# Fitting a nanobody to a PilZ domain-containing protein

The site on this PilZ domain-containing protein, from unclassified Eubacteriales, posed a problem of mixed chemistry: aromatic and aliphatic side chains lay between lysines on one side and an acidic loop on the other. A binder had to cover the nonpolar surface while accommodating both kinds of charge. All structures and effects below came from modelling and, though plausible, remain unverified predictions.

Target sequence: MSEEKNNVENELVLDSTISTVILHIFKPSGEELNLSNKLDIEIQSITKHGIEFRTFFCLKKKMSFCFELVLNDEYKIVLVAEIADIIEEQDDYIYKCRYLHLSSMEESRINEYLGRHMVRKEG

Starting nanobody: QVQLQESGGGLVQPGGSLRLSCAASGSTIDVDQPGWYRQAPGKQREPVAISRKTDRIRYAEPVKGRFTISRDNAQNKVYLQMNSLKPEDTAVYYCWLWRLLDIEESWGQGTQVTVSS

This is the structural model for those sequences.
């Protein structure tokens, strides 16, 4: 029996978190939540496949959301992700999310960002 | 049908104290995340204190050490003790409930807190 090889992908574990906001968020049923206030989140890591973020609020697997990601001072992109896994910590939750529906341009920009930061970190 | 009703607001001098109360009906708060938000004139509504459980509480930085959220699950009430009040604490304070089973929020009508000499 062969073990499936773990795919070691480029992962940028952030030295300091990126604060951003969830613009739209949907229940697992697909119904949009109408929140009075924006949900601020703290992104802990970014990969070409998804993000991990931290928040105090309790959310559920299969919820999807649109969020803003600032890749440098000049570029913002709006991405869609789905909550795939949840880690409960003493004070907060960590949500592991995968991107949904990346365009080729979005994918390219994320990969470029990851490549720049990994090279700089080594240098 | 969840209803939240705040009380305890008013006018107080800087350095004073107030205790806000929120009575909930139509839901039980012991399984949900109650909290308090505030909205100053011309500003967005912002979180003040949120209780995930009795001992899992998050406070906004400007109020840490001065404000204390608590709850009485038997009476289905949430409290906000506000000490060492400052003029910048002037706002309408809203009771808020994040209902975990339905993934829905509920709001009270708000109570005015004014800190002025």
């Amino acid at each position: 029996m062969s073990e499936e090889k773990n795919n070691v992908e480029n992962e940028l574990v952030l030295d300091s978190t990126i604060s951003t906001v969830i613009l739209h968020i949907f229940k697992p049923s697909g119904e949009e939540l109408n929140l009075s206030n924006k949900l601020d989140i703290e992104i802990q890591s970014i990969t070409k496949h998804g993000i991990e973020f931290r928040t105090f609020f309790c959310l559920k697997k299969k919820m999807s959301f649109c969020f803003e990601l600032v890749l440098n001072d000049e570029y913002k992109i709006v991405l869609v992700a789905e909550i795939a896994d949840i880690i409960e910590e003493q004070d907060d939750y960590i949500y592991k999310c995968r991107y949904l529906h990346l365009s080729s341009m979005e994918e390219s920009r994320i990969n470029e960002y990851l490549g720049r930061h990994m090279v700089r970190k080594e240098g | 049908q969840v209803q939240l009703q705040e009380s305890g607001g008013g006018l107080v001098q800087p350095g004073g104290s107030l205790r806000l109360s929120c009575a909930a009906s139509g839901s039980t708060i012991d399984v949900d995340q109650p909290g308090w938000y505030r909205q100053a004139p011309g500003k967005q509504r912002e979180p003040v204190a949120i209780s995930r459980k009795t001992d899992r509480i998050r406070y906004a930085e400007p109020v840490k050490g001065r404000f204390t959220i608590s709850r009485d699950n038997a009476q289905n009430k949430v409290y906000l003790q506000m000490n060492s009040l400052k003029p910048e604490d002037t706002a309408v304070y809203y009771c808020w409930l994040w209902r975990l089973l339905d993934i829905e929020e509920s709001w009270g009508q708000g109570t005015q807190v004014t800190v002025s000499s």

Numbering is sequential along each chain and follows no antibody scheme. Every replacement was in the binder.

## Round 1

The replacement p.Ile103Arg changed a CDR3 residue that rested against target Leu33, Lys60 and Met63. It was predicted to be damaging, and the starting design remained the running best. No reliable pose emerged, but a positive charge probably suited neither the nonpolar patch nor the adjacent lysine.

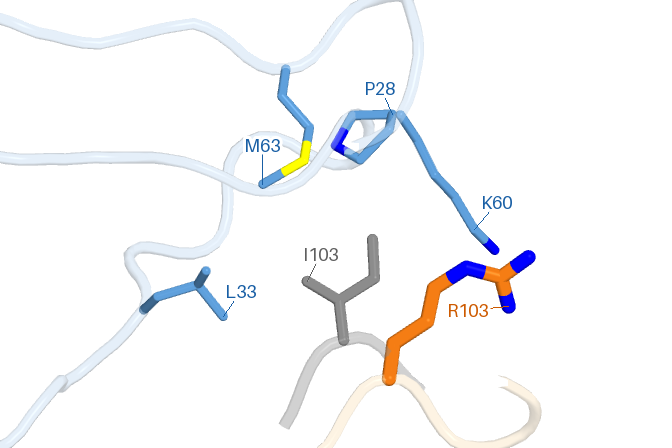
The p.Ile103Arg variant laid onto the earlier pose near target Leu33, Lys60 and Met63, with the old side chain gray, the new one orange and target residues blue. Dashes in these pictures mark polar contacts in a single prediction; the text counts only contacts that most of the models share.

## Round 2

In CDR2, p.Ile50Val/p.Arg52Val shortened two side chains. Ile50 had touched target Phe56 and Phe57; Arg52 had touched target Phe56 and Tyr93, paired with Glu88 and hydrogen-bonded to the acidic loop's backbone. The calculation showed no preference, and the pair was dropped. Because the variant could not be placed confidently, this was weak evidence of tolerance.

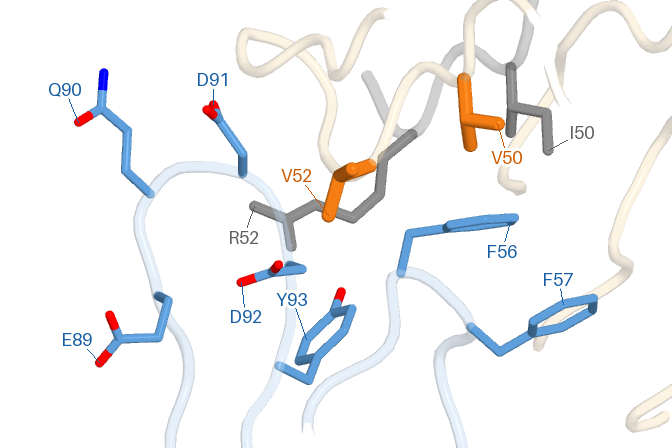
The p.Ile50Val/p.Arg52Val replacements near target Phe56, Phe57 and Tyr93.

## Round 3

The pair p.Thr28Ile/p.Asp30Gly altered CDR1 residues with no stable target contact. The variant was predicted to bind more tightly and became the running best. Neither new residue engaged the target, but binder Leu100 gained packing against target Leu59 and Lys60, while binder Asp102 and Glu104 lost polar links to target Lys27. The effect was presumably indirect.

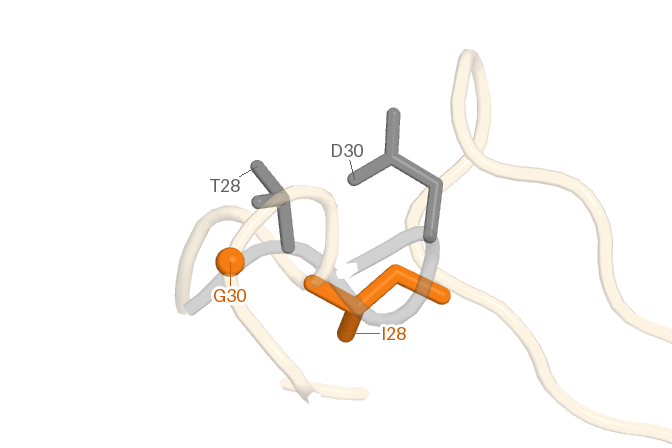
The p.Thr28Ile/p.Asp30Gly replacements, with no target residue close enough to draw.

## Round 4

With p.Ile103Leu, an isomer replaced the residue now lying against target Lys27, Leu33, Lys60 and Met63. The calculation favored it, and it was carried forward. Leucine kept the same partners, so its different branching may simply have fitted this nonpolar patch better.

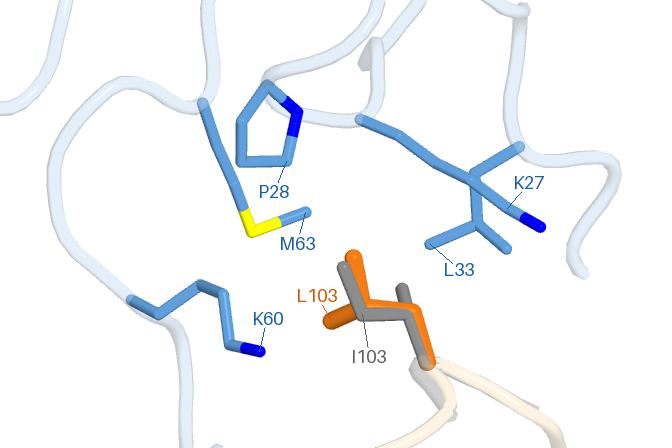
The p.Ile103Leu replacement among target Lys27, Leu33, Lys60 and Met63.

## Round 5

The same exchange in CDR2, p.Ile57Leu, affected a residue that only grazed target Phe56. It was predicted to be tolerated, without benefit, and was not kept. Leu57 made no lasting contact, suggesting a peripheral position.

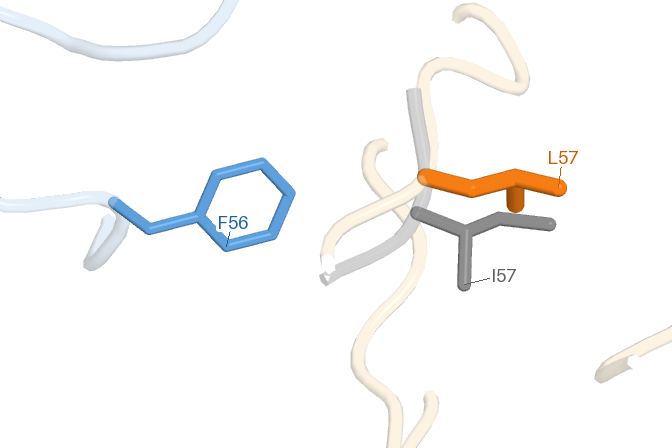
The p.Ile57Leu replacement near target Phe56.

## Round 6

Next came p.Ile50Glu/p.Ser51Thr, where Ile50 lay against target Phe56 and Ser51 brushed it. Weaker binding was predicted, so the running best stood. Both contacts persisted, but binder Arg52 lost its salt bridge to target Glu88, and binder Gln33 left target Phe57, despite new contacts from binder Lys53 and Arg56. A carboxylate against an aromatic ring was the likelier cost.

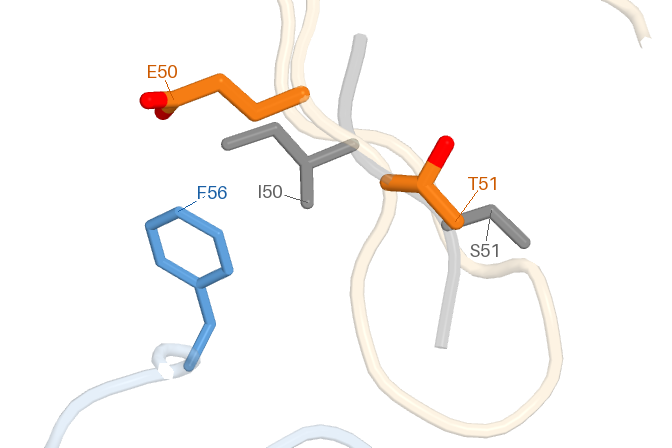
The p.Ile50Glu/p.Ser51Thr replacements beside target Phe56.

## Round 7

The set p.Ser51Tyr/p.Arg52Glu/p.Leu100Ala spanned CDR2 and CDR3. Ser51 had skimmed target Phe56, Arg52 had gripped the acidic loop, and Leu100 had covered target Cys58, Leu59 and Lys60. The calculation disfavored the set, which was discarded. Tyr51 made no steady contact, Glu52 retained only target Phe56, and Ala100 only target Cys58. Charge repulsion and lost packing could both have contributed.

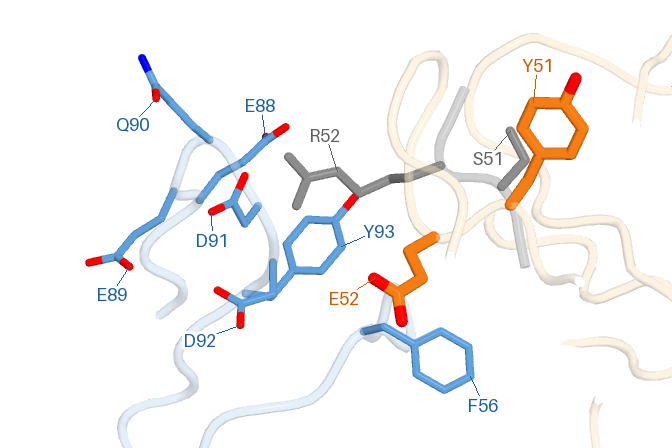
The p.Ser51Tyr/p.Arg52Glu replacements near target Phe56, Glu88, Asp92 and Tyr93.

## Round 8

In p.Pro34Ile/p.Arg52Lys/p.Arg58Tyr, CDR1 Pro34 had no regular partner, whereas CDR2 Arg52 and Arg58 both touched target Phe56 and formed salt bridges to target Glu88 and Asp92, respectively. The combination was predicted to be advantageous and became the running best.

Both bridges disappeared. Lys52 rested on target Tyr93, Ile34 stayed off the interface, and Tyr58 and framework Pro47 met target Phe56. Better enclosure of that ring may have outweighed the lost polar contacts, though no replacement was tested alone.

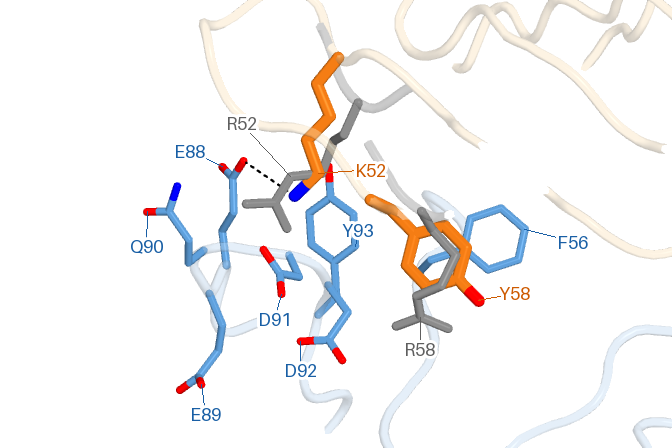
The p.Arg52Lys/p.Arg58Tyr replacements near target Phe56, Glu88, Asp92 and Tyr93.

## Round 9

The replacements were p.Gln33Leu/p.Ile57Leu/p.Leu101Ser. CDR1 Gln33 had hydrogen-bonded to the backbone of target Phe56 and Cys58, Ile57 had skirted target Gln90 and Asp91, and Leu101 had bonded through its backbone to target Lys60. Predicted binding was about unchanged, and none was adopted. Leu33 packed against target Phe56, Phe57 and Cys58, perhaps offsetting the lost hydrogen bonds. Leu57 stayed marginal, and Ser101 preserved the backbone bond.

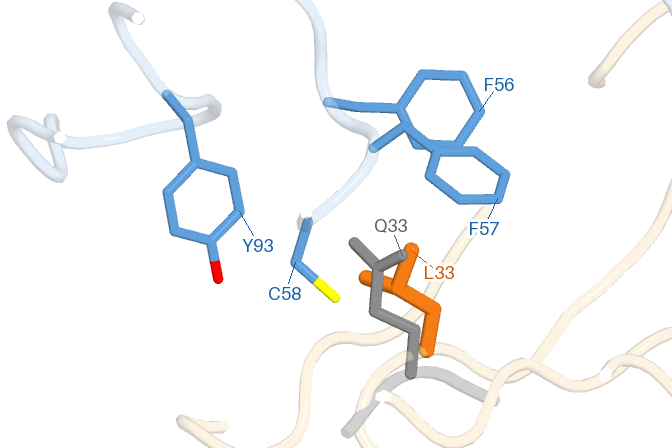
The p.Gln33Leu replacement beside target Phe56, Phe57 and Cys58.

## Round 10

This round combined p.Arg56His/p.Ile57Val/p.Tyr58Gln/p.Leu100Ile. Arg56 had paired with target Glu88, Ile57 had bordered the acidic loop, Tyr58 had covered target Phe56, and Leu100 had lain along target Cys58 to Lys60. The variant was predicted to bind more weakly and was set aside.

His56 traded the salt bridge for a hydrogen bond to target Asp91, Val57 lost contact, and Gln58 scarcely reached target Phe56. Ile100 kept its packing but not the backbone bond to target Lys60. Uncovering the phenylalanine was one plausible cause.

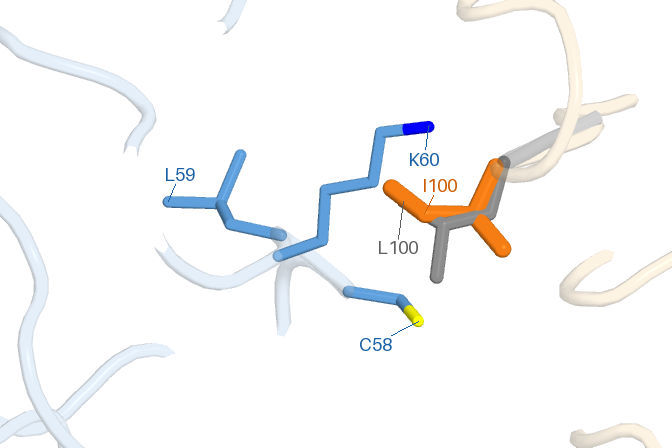
The p.Leu100Ile replacement against target Cys58, Leu59 and Lys60.

## Round 11

Within CDR2, p.Thr54Leu/p.Arg56Lys/p.Tyr58Gly changed a threonine lightly touching target Glu88, the arginine paired with that glutamate, and the tyrosine on target Phe56. The calculation strongly disfavored the variant, leaving the running best in place. Lys56 maintained the salt bridge, but Leu54 had no partner and Gly58 left the phenylalanine entirely. Losing the tyrosine's packing again seemed a likely contributor.

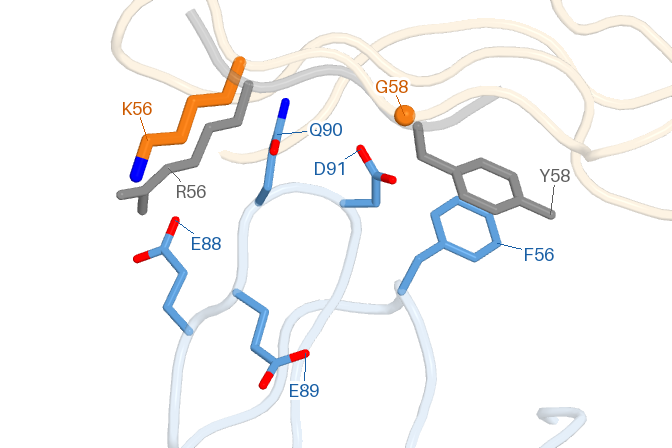
The p.Arg56Lys/p.Tyr58Gly replacements near target Phe56, Glu88 and Gln90.

## Round 12

The set p.Gln33Lys/p.Leu103Met/p.Glu105Asn involved Gln33, bonded to the backbone of target Phe56 and Cys58; Leu103, against target Lys27, Lys60 and Met63; and CDR3 Glu105, which touched target Leu35 and hydrogen-bonded to target Ser36. It was predicted to be severely damaging and was rejected. With no dependable pose, the cause stayed uncertain, though disturbing separate anchors together may have been too much.

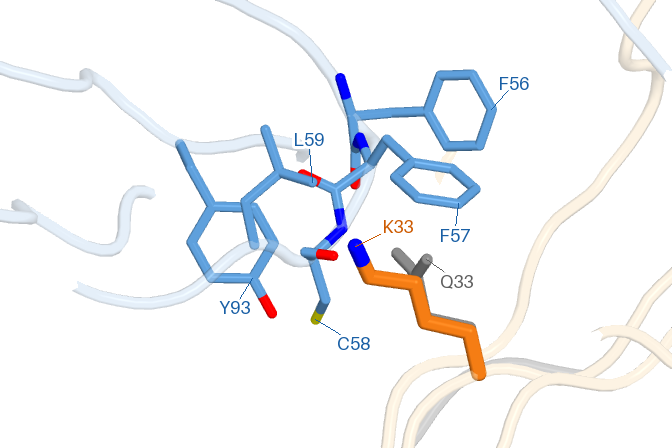
The variant carrying p.Gln33Lys laid onto the earlier pose near target Phe56, Phe57 and Cys58.

## Round 13

In p.Gly30Asn/p.Arg56Lys/p.Tyr58Arg/p.Leu101Lys, Gly30 had no contact, while the other residues engaged target Glu88, Phe56 and Lys60, respectively. The calculation was indifferent, and the running best stayed. Asn30 remained apart, Lys56 touched only target Gln90, and Lys101 barely reached target Lys60. Arg58 packed against target Phe56 and paired with target Asp92, suggesting that a long, flat-ended side chain could stand in for tyrosine.

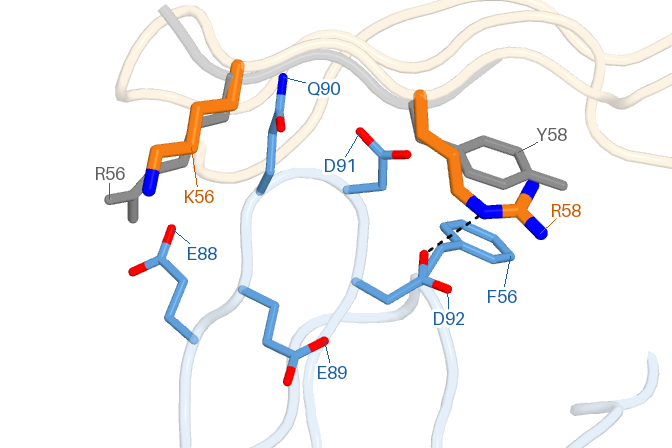
The p.Arg56Lys/p.Tyr58Arg replacements near target Phe56, Gln90 and Asp92.

## Round 14

The pair p.Gln33Leu/p.Asp55Gly removed the glutamine bonded to the target backbone and a CDR2 aspartate without stable contacts. It was predicted to be tolerated but was not retained. Gly55 made no contact, and binder Leu100 lost its bond to target Lys60. Leu33 again covered target Phe56, Phe57 and Cys58, apparently substituting packing for hydrogen bonds.

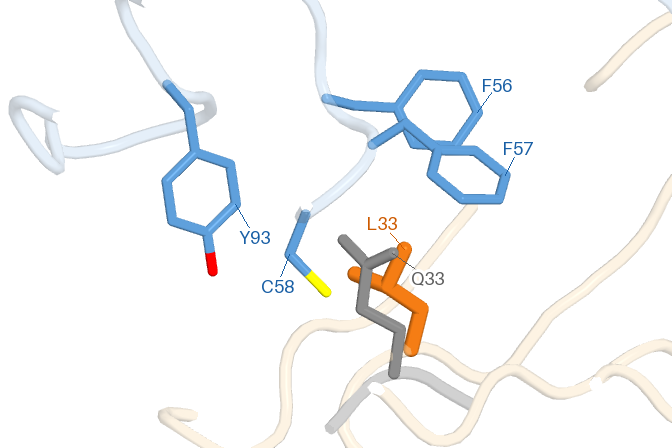
The p.Gln33Leu replacement near target Phe56, Phe57, Cys58 and Tyr93.

## Round 15

Both residues changed by p.Ile50Pro/p.Tyr58Arg had rested on target Phe56. Binding was predicted to weaken, and the pair was abandoned. Both new residues still touched the ring, so packing contacts did not explain the loss. Proline may have strained the binder's strand, and Arg58 formed no salt bridge this time.

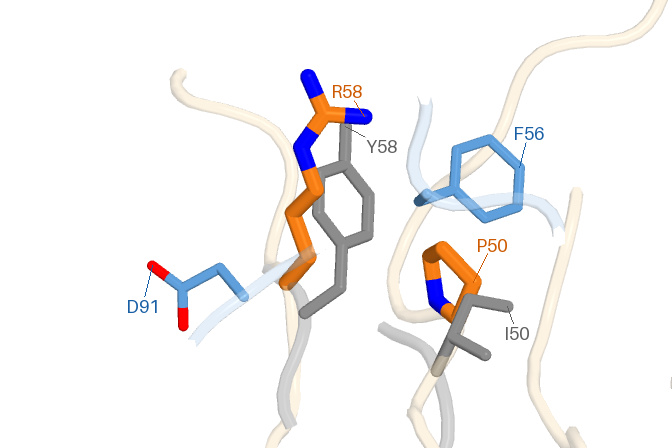
The p.Ile50Pro/p.Tyr58Arg replacements near target Phe56 and Asp91.

## Round 16

The combination p.Arg56Lys/p.Ile57Leu/p.Trp96Met/p.Leu101Ser changed the partner of target Glu88, a residue edging the acidic loop, a CDR3 tryptophan on target Phe57, and a backbone link to target Lys60. The calculation favored it, making it the running best.

Lys56 packed against target Glu88 and Gln90 without a salt bridge, Leu57 stayed peripheral, Met96 only brushed target Phe57, and Ser101 lost contact. However, framework Tyr37 reached target Phe56, and framework Arg45 hydrogen-bonded to target Asn37. The smaller residue at 96 may have let the framework settle closer, although nothing isolated it.

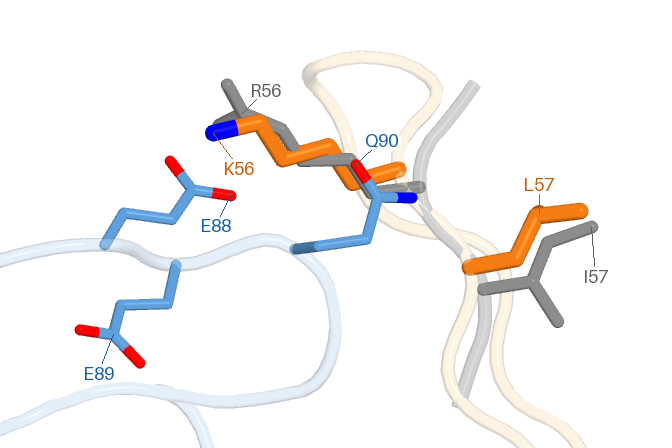
The p.Arg56Lys/p.Ile57Leu replacements beside target Glu88, Glu89 and Gln90.

## What the predictions favored

The round 16 design, accumulating the replacements of rounds 3, 4, 8 and 16, was the overall best. It was predicted to bind far more tightly than the start, with a confidently modelled interface.

Final nanobody: QVQLQESGGGLVQPGGSLRLSCAASGSIIGVDQIGWYRQAPGKQREPVAISKKTDKLYYAEPVKGRFTISRDNAQNKVYLQMNSLKPEDTAVYYCMLWRLSDLEESWGQGTQVTVSS

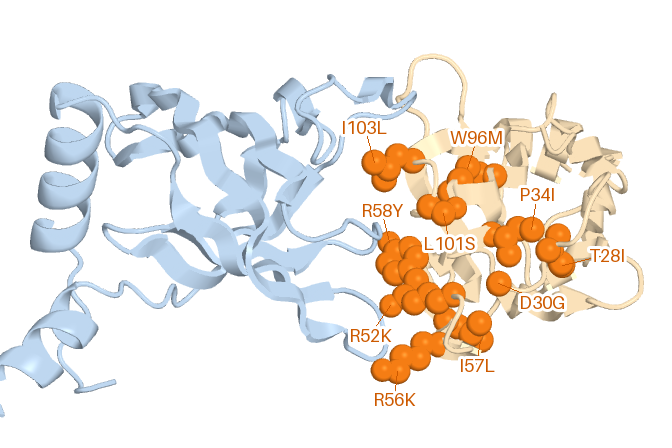
The whole final complex, with the target pale blue, the binder pale orange and side chains differing from the start as orange spheres.

The predictions favored surrounding target Phe56 with nonpolar and aromatic side chains: binder Tyr37, Pro47, Ile50 and Tyr58. In CDR3, they favored leucine at 103 for the patch around target Met63 and leucine at 100 along target Cys58 to Lys60. Binder Trp98, never varied, covered target Leu35 and Phe57. Binder Glu105, Trp107 and Arg45 supplied hydrogen bonds to target Ser36 and Asn37, while position 33 accepted glutamine or leucine.

Lysines at binder 52, 56 and 64 faced the acidic loop, but individual salt bridges appeared dispensable. The clearest thing to avoid was arginine at 103. Evidence from combined replacements also argued against glutamate or proline at 50, glutamate at 52, glycine or glutamine at 58, alanine at 100, and changing 33, 103 and 105 together.